# Side-chain swaps in a nanobody against TrbA

The target was the conjugal transfer protein TrbA from Hyphomicrobiales.

Target sequence: MNLRNVFGLNLQRLRRERRLSQEQLAHLAGCARAYLSGAEAGRRNATLDTVEALATVLEVEPADLLKYPAAGREKR

Starting nanobody, numbered sequentially along the chain: QLQLVESGGGLVQPGGSLRLSCEASGFTSSIRIIGWYRQAPGKQRELVAFIRSDGLTSYADSVKGRFTISRDNAKNTVYLQMNSLRPEDTAIYYCAALAYYGGRFSMYWGKGTPVTVSS

Co-folded model of the target and the binder:
């Protein structure tokens, strides 16, 4: 799973938890709806400023958008 | 700092109208988006409407066709015209802004202005 997919999954989860549509979140963060749809699908290489704006609107740390999901125990 | 001051809330009968104002001060040229959220007792804060610096507006489905957001750039003021008010619109209305200043994004909130729609 690459970082773009991680970003997209975290973004979708956090947006849905706050009951925001893709359009609402995109507009609040200053980006297009099509951009947000692509970002959630793992198709966008977001700038650091875009990550920060989204994190600010979602009231999380930027790192939370880039945090890999807990997978099971890693093999040693 | 960016400060947001709301005014215009009050008591109004169902079907009535009210106009909220939000005056912004401080580094207002750094505002990317400004608008209104509301919070009814016992409920989560929800988006009502906003306007982007490029003039794009957006509305929650529950207020489309009844509420209009507008901006007077000369006065750094954003308005929410609320028509055909319903008891369900009863809430504290907060002005909120997303700004980019000092190399970072921040959300700013006003203190809120209460709106009560009741007979």
């Amino acid at each position: 799973m690459n970082l773009r997919n991680v970003f997209g999954l975290n973004l979708q989860r956090l947006r849905r938890e706050r009951r925001l549509s893709q359009e609402q979140l995109a507009h609040l963060a200053g980006c297009a709806r099509a951009y947000l749809s692509g970002a959630e699908a793992g198709r966008r290489n977001a700038t650091l400023d875009t990550v920060e704006a989204l994190a600010t609107v979602l009231e999380v740390e930027p790192a939370d958008l880039l945090k890999y999901p807990a997978a099971g125990r890693e093999k040693r | 700092q960016l400060q947001l001051v709301e005014s215009g809330g009050g008591l109004v009968q169902p079907g009535g109208s009210l106009r909220l104002s939000c005056e912004a001060s401080g580094f207002t040229s750094s505002i990317r988006i400004i608008g209104w959220y509301r919070q009814a007792p016992g409920k989560q804060r929800e988006l009502v409407a906003f306007i982007r610096s490029d003039g794009l507006t957006s509305y929650a489905d529950s207020v489309k066709g009844r509420f209009t957001i507008s901006r007077d750039n000369a006065k750094n003021t954003v308005y929410l015209q609320m028509n055909s008010l319903r008891p369900e619109d009863t809430a504290i209305y907060y002005c909120a802004a997303l700004a980019y200043y000092g190399g970072r994004f921040s959300m700013y909130w006003g203190k809120g202005t209460p709106v009560t729609v009741s007979s």

All structures and outcomes here were computed predictions, and none was confirmed by experiment.

## Design 1: I33W + R52F + Y100F

In the starting nanobody, I33 in CDR1 rested against target L28, R52 in CDR2 lay against target H27, and Y100 in CDR3 grazed target D49 and E52. With all three swapped, the design was predicted to bind worse. It could not be placed reliably on the target, and no single swap could be blamed. The starting sequence remained the parent, the base for further swaps.

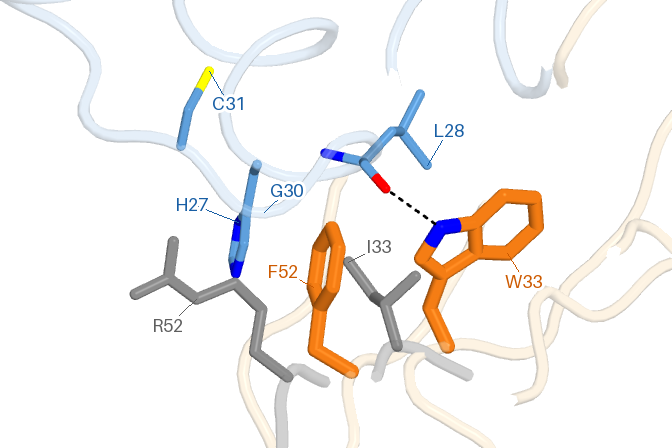
I33W and R52F near target H27, L28, G30 and C31, with old side chains in gray, new ones in orange and target residues in blue. Each close-up shows one of several predicted models, with close polar atoms joined by dashes; the text goes by what most predictions agree on, which may be fewer bonds.

## Design 2: S58I + Y100L

Two hydroxyl-bearing residues became aliphatic: S58 in CDR2, which brushed target H27, and Y100, at the edge of target D49 and E52. The pair underperformed in silico and was dropped. No dependable binding geometry emerged, though greasy side chains may have suited these polar surroundings poorly.

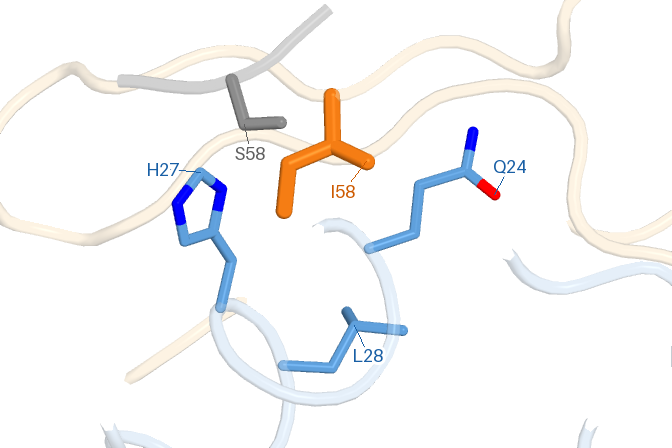
S58I beside target Q24, H27 and L28.

## Design 3: M107K

M107 in CDR3, in faint contact with target T56, was exchanged for a positively charged lysine. The modelled interaction got weaker, and the parent was kept. The arrangement of the complex was too uncertain for contacts to explain the loss.

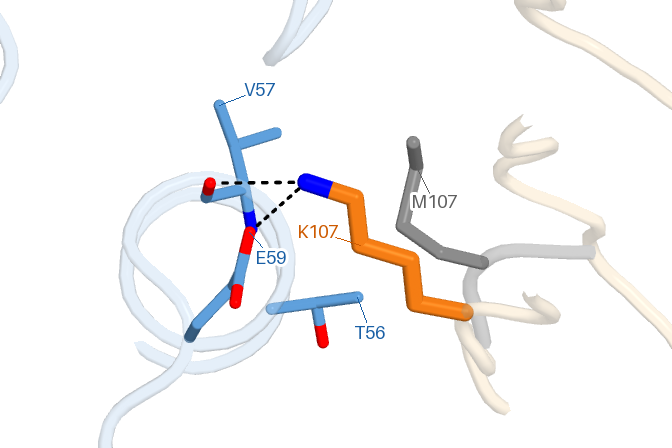
M107K near target T56, V57 and E59.

## Design 4: R52L

Leucine replaced the long, charged R52 that lay against target H27. This made a poorer predicted binder, which was set aside. The model found no convincing placement for it. Possibly a short hydrocarbon side chain lacked the reach or polarity that arginine offered the histidine.

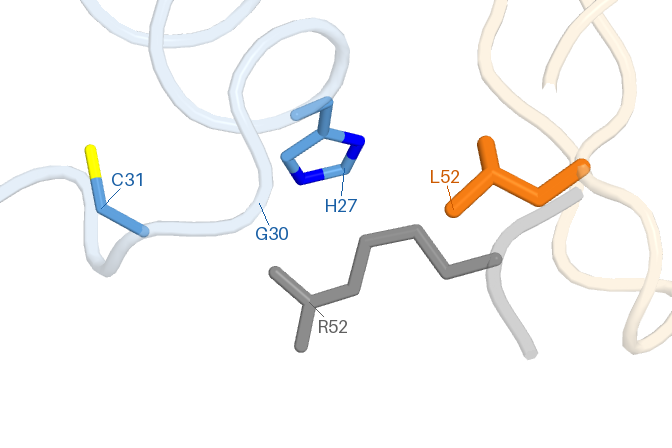
R52L with target H27, G30 and C31.

## Design 5: L98V

L98 in CDR3, which pressed against target A29, T56 and V57, was shortened to valine. The design was predicted to bind better and became the parent. V98 only skimmed target V57, so added contact did not explain the gain. The smaller side chain may have let the surrounding surfaces settle together more comfortably.

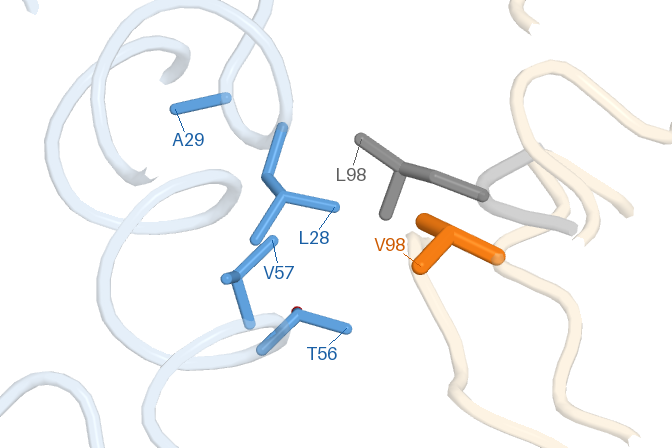
L98V facing target L28, A29, T56 and V57.

## Design 6: F50W + M107Y

F50 in CDR2 sat against target H27 and L28, while M107 now lightly touched target T56, V57 and E59. Enlarging both made the nanobody far less likely to bind, by the model, and neither swap was retained. No trustworthy complex was obtained. Either bulky ring could have crowded the interface.

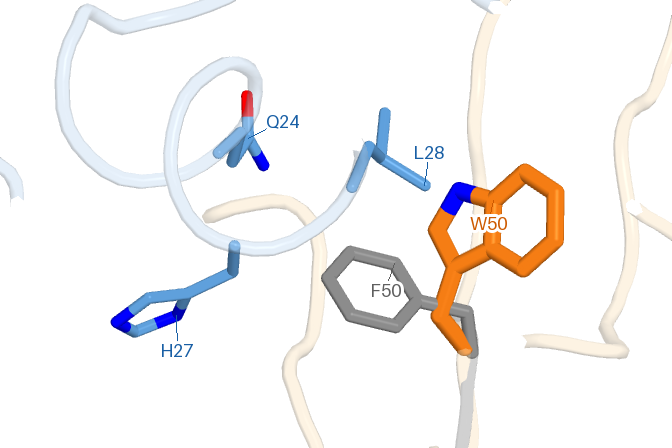
F50W laid onto the parent's pose, beside target Q24, H27 and L28.

## Design 7: S58N + M107K

In the parent, S58 just reached target Q24, and M107 loosely bordered target T56, V57 and E59. With asparagine and lysine in their places, the design outperformed the parent in silico and succeeded it.

N58 formed a hydrogen bond to target Q24, plausibly because its amide reached farther than the serine hydroxyl. K107 donated a hydrogen bond to the backbone of target V57 and lay along target E59, forming a salt bridge with it. Since M107K alone had fared worse in design 3, any benefit from the lysine seemed to depend on V98, N58 or both.

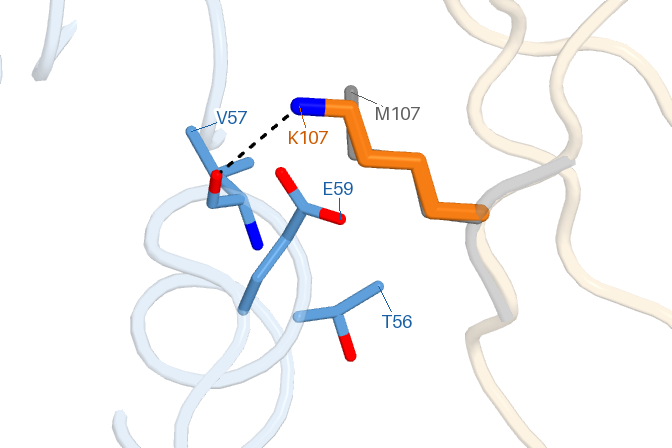
M107K alongside target T56, V57 and E59.

## Design 8: N58G + S106G

Glycine replaced both N58, the hydrogen-bond partner of target Q24, and S106 in CDR3, which grazed target T56. Predicted binding was about the same, and the parent stayed. G58 had no lasting contact, while G106 still brushed target T56. This suggested that the hydrogen bond was dispensable, unless the second swap offset its loss.

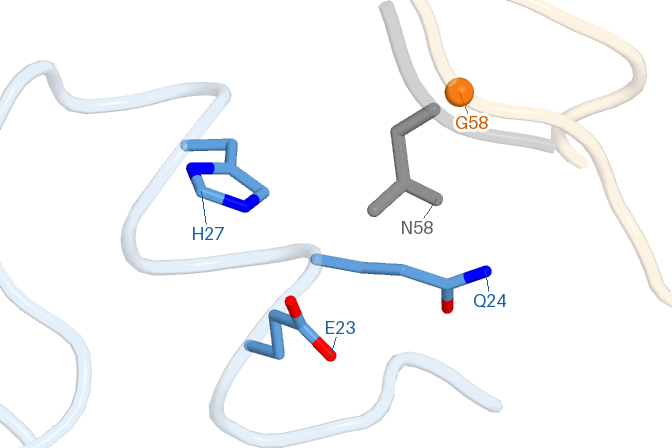
N58G near target E23, Q24 and H27.

## Design 9: F50H

The phenyl ring of F50, seated on target H27 and L28, gave way to a smaller, more polar imidazole. The modelled interaction got much weaker, and the swap was discarded. The nanobody no longer had a well-defined position, probably because this patch favored a hydrophobic ring of phenylalanine's size.

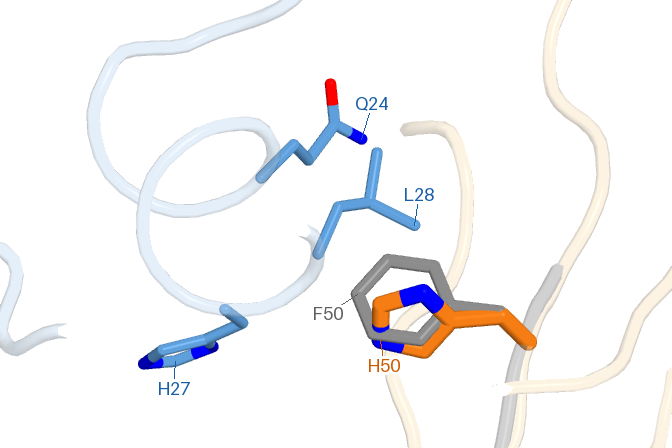
F50H overlaid on the parent's pose, with target Q24, H27 and L28.

## Design 10: F50N + N58L

This design put an amide where F50 had covered target H27 and L28, and a hydrocarbon where N58 had bonded to target Q24. It was predicted to bind worse and was not carried forward.

N50 kept contact only with target L28, while L58 spread over target E23, Q24 and H27. Binder L47 gained contact with target L28, but K107 lost its bond to the backbone of target V57. The new packing may have partly compensated for the missing ring.

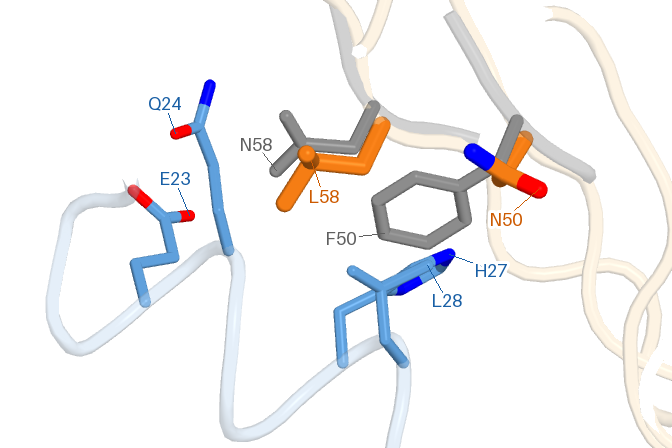
N58L and F50N opposite target E23, Q24, H27 and L28.

## Design 11: I33Y + F105M

I33 leaned on target L28, and F105 in CDR3 lay across the helical target residues E52, A53 and T56. Swapping in tyrosine and methionine gave a poorer predicted binder, leaving the parent in place.

Both new residues kept the same partners. Elsewhere, binder Q44 gained a hydrogen bond to target R19 and V98 met target T56, while R52 came away from target H27. That separation may have mattered, but the contacts gave no clear explanation.

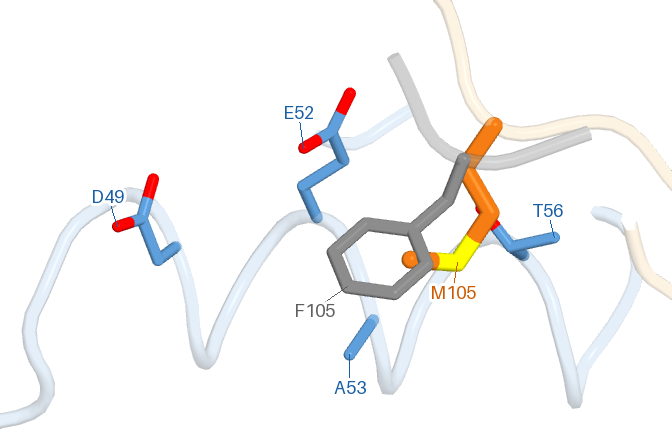
F105M against target D49, E52, A53 and T56.

## Design 12: G103P

G103 in CDR3, marginally in touch with target E52, became proline. The design underperformed heavily in silico, so glycine stayed. No reliable bound structure was found. Proline restricts the backbone where glycine leaves it free, and it may have prevented the loop from taking its binding shape.

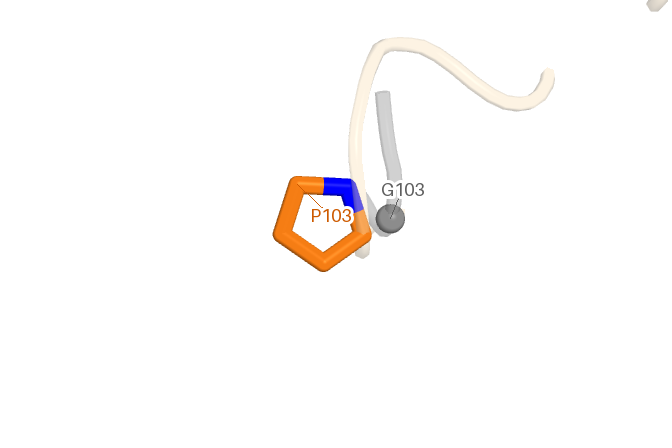
G103P laid onto the parent's pose, with no target residue close enough to be drawn.

## Design 13: S106R

The small S106, which skimmed target T56, was swapped for arginine. By the model, the result was less likely to bind, and it was dropped. R106 made the same glancing contact, so the contacts did not account for the decline.

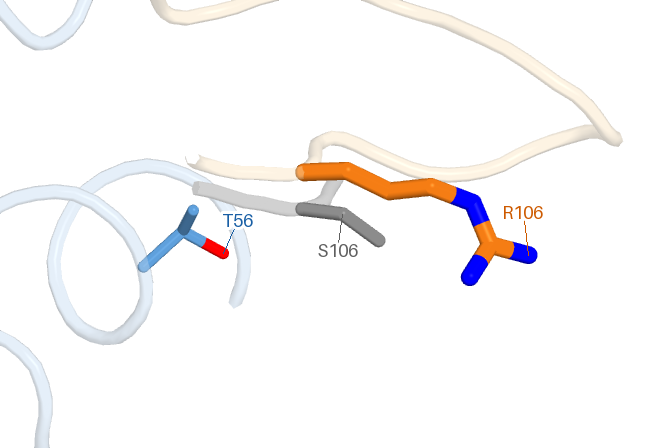
S106R next to target T56.

## Design 14: F105Y

A hydroxyl was added to the ring of F105, which covered target E52, A53 and T56. The modelled interaction was essentially unchanged, and the parent was retained. Y105 lay on the same residues, suggesting that the ring did the work and the hydroxyl was simply tolerated.

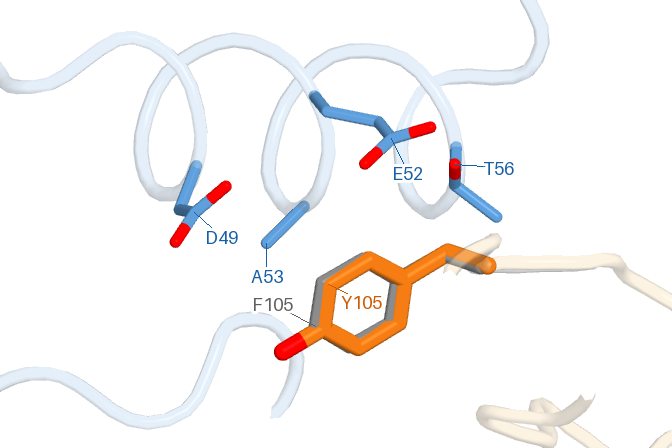
F105Y beside target D49, E52, A53 and T56.

## Design 15: I33L

I33, in contact with target L28, was replaced by its isomer leucine. The design was predicted to bind far worse and was set aside. Its position on the target was unresolved. Because size and hydrophobicity hardly changed, shape was the likely cause: isoleucine branches at the beta carbon, and leucine one carbon farther out.

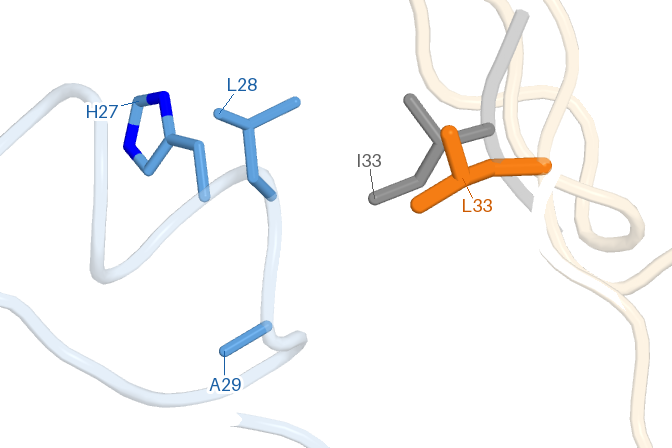
I33L near target H27, L28 and A29.

## Design 16: I33V + Y100K + F105Y

In the parent, I33 met target L28, Y100 had no persistent partner, and F105 rested on target E52, A53 and T56. The triple swap gave a far better predicted binder, which became the parent.

V33 and Y105 preserved the earlier contacts, and K100 just reached target D49. Valine kept the beta branch with less bulk, while lysine may have been attracted to the acidic surface. F105Y alone had been neutral, which pointed toward the other swaps or the combination, without separating their contributions.

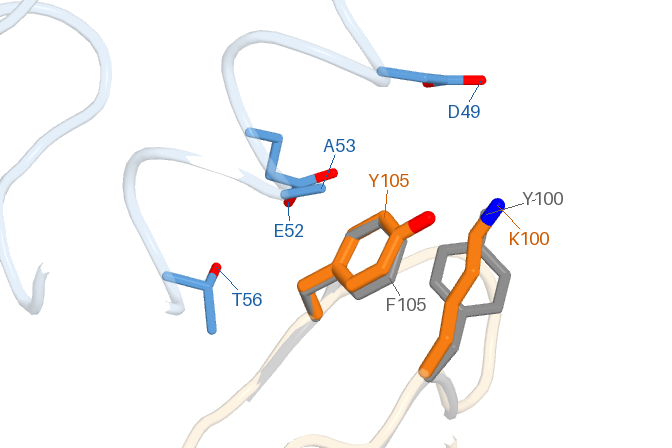
F105Y and Y100K facing target D49, E52, A53 and T56.

## Design 17: R52Y

Tyrosine replaced R52, which in this parent both lay against target H27 and hydrogen-bonded to its backbone. The modelled interaction became much weaker, so arginine was kept. The variant could not be positioned with confidence. As with leucine, the replacement probably could not reproduce arginine's flexible reach and charged, hydrogen-donating tip.

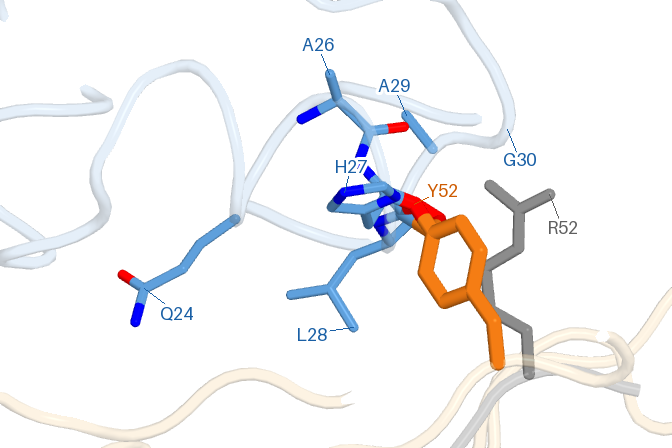
R52Y among target Q24, A26, H27, L28, A29 and G30.

## Design 18: R32L + K100N

Two positive charges were removed: R32 in CDR1, which had no stable contact, and K100, which grazed target D49. The design performed about as well in silico and did not displace the parent. Neither new residue held a target contact, and R52 lost its bond to the backbone of target H27. Neither the charges nor that bond therefore appeared essential.

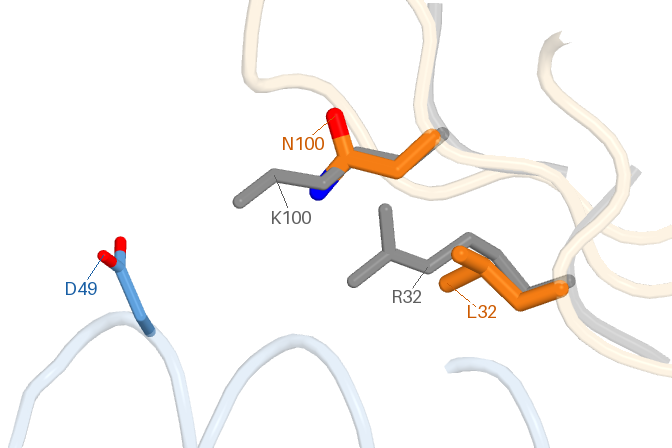
K100N and R32L, shown with target D49.

## The best design

Design 16 was the best of the series and was predicted to bind far better than the start. It carried I33V + S58N + L98V + Y100K + F105Y + M107K.

Final sequence: QLQLVESGGGLVQPGGSLRLSCEASGFTSSIRVIGWYRQAPGKQRELVAFIRSDGLTNYADSVKGRFTISRDNAKNTVYLQMNSLRPEDTAIYYCAAVAKYGGRYSKYWGKGTPVTVSS

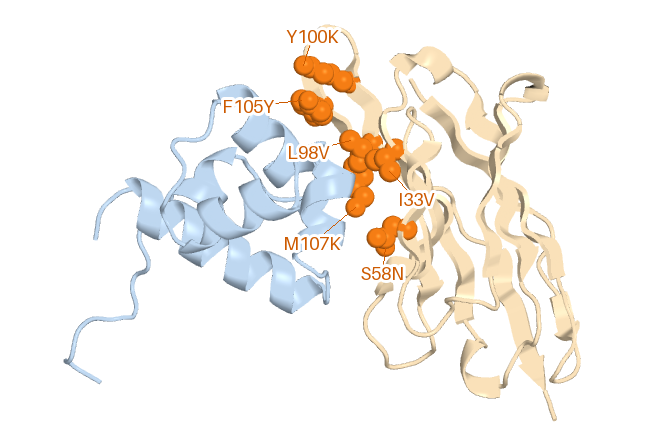
The whole final complex, with the target in pale blue, the binder in pale orange and side chains that differ from the start as orange spheres.

## What the predictions favored against TrbA

The helical patch at target Q24, H27 and L28 was the most demanding. There the predictions favored a compact, beta-branched residue at binder position 33, phenylalanine at 50 and arginine at 52, supported by packing from binder L47 and L56. Asparagine at binder position 58 supplied a hydrogen bond, though it seemed optional.

On target E52, A53 and T56, either phenylalanine or tyrosine served at binder position 105, and valine was preferred to leucine at 98. Lysine at binder position 107 complemented target E59, but was favored only in combination with other swaps. The nanobody framework completed the interface, with Q44 hydrogen-bonding to target R19 and the backbone of target E17, and W109 to target E59.

The predictions argued against leucine at binder position 33, histidine at 50, leucine or tyrosine at 52, proline at 103 and arginine at 106. Aromatics at 33 and tryptophan or asparagine at 50 also fared poorly, though only tested alongside other swaps. Overall, the model favored closely fitting hydrophobic side chains bordered by polar partners over added bulk.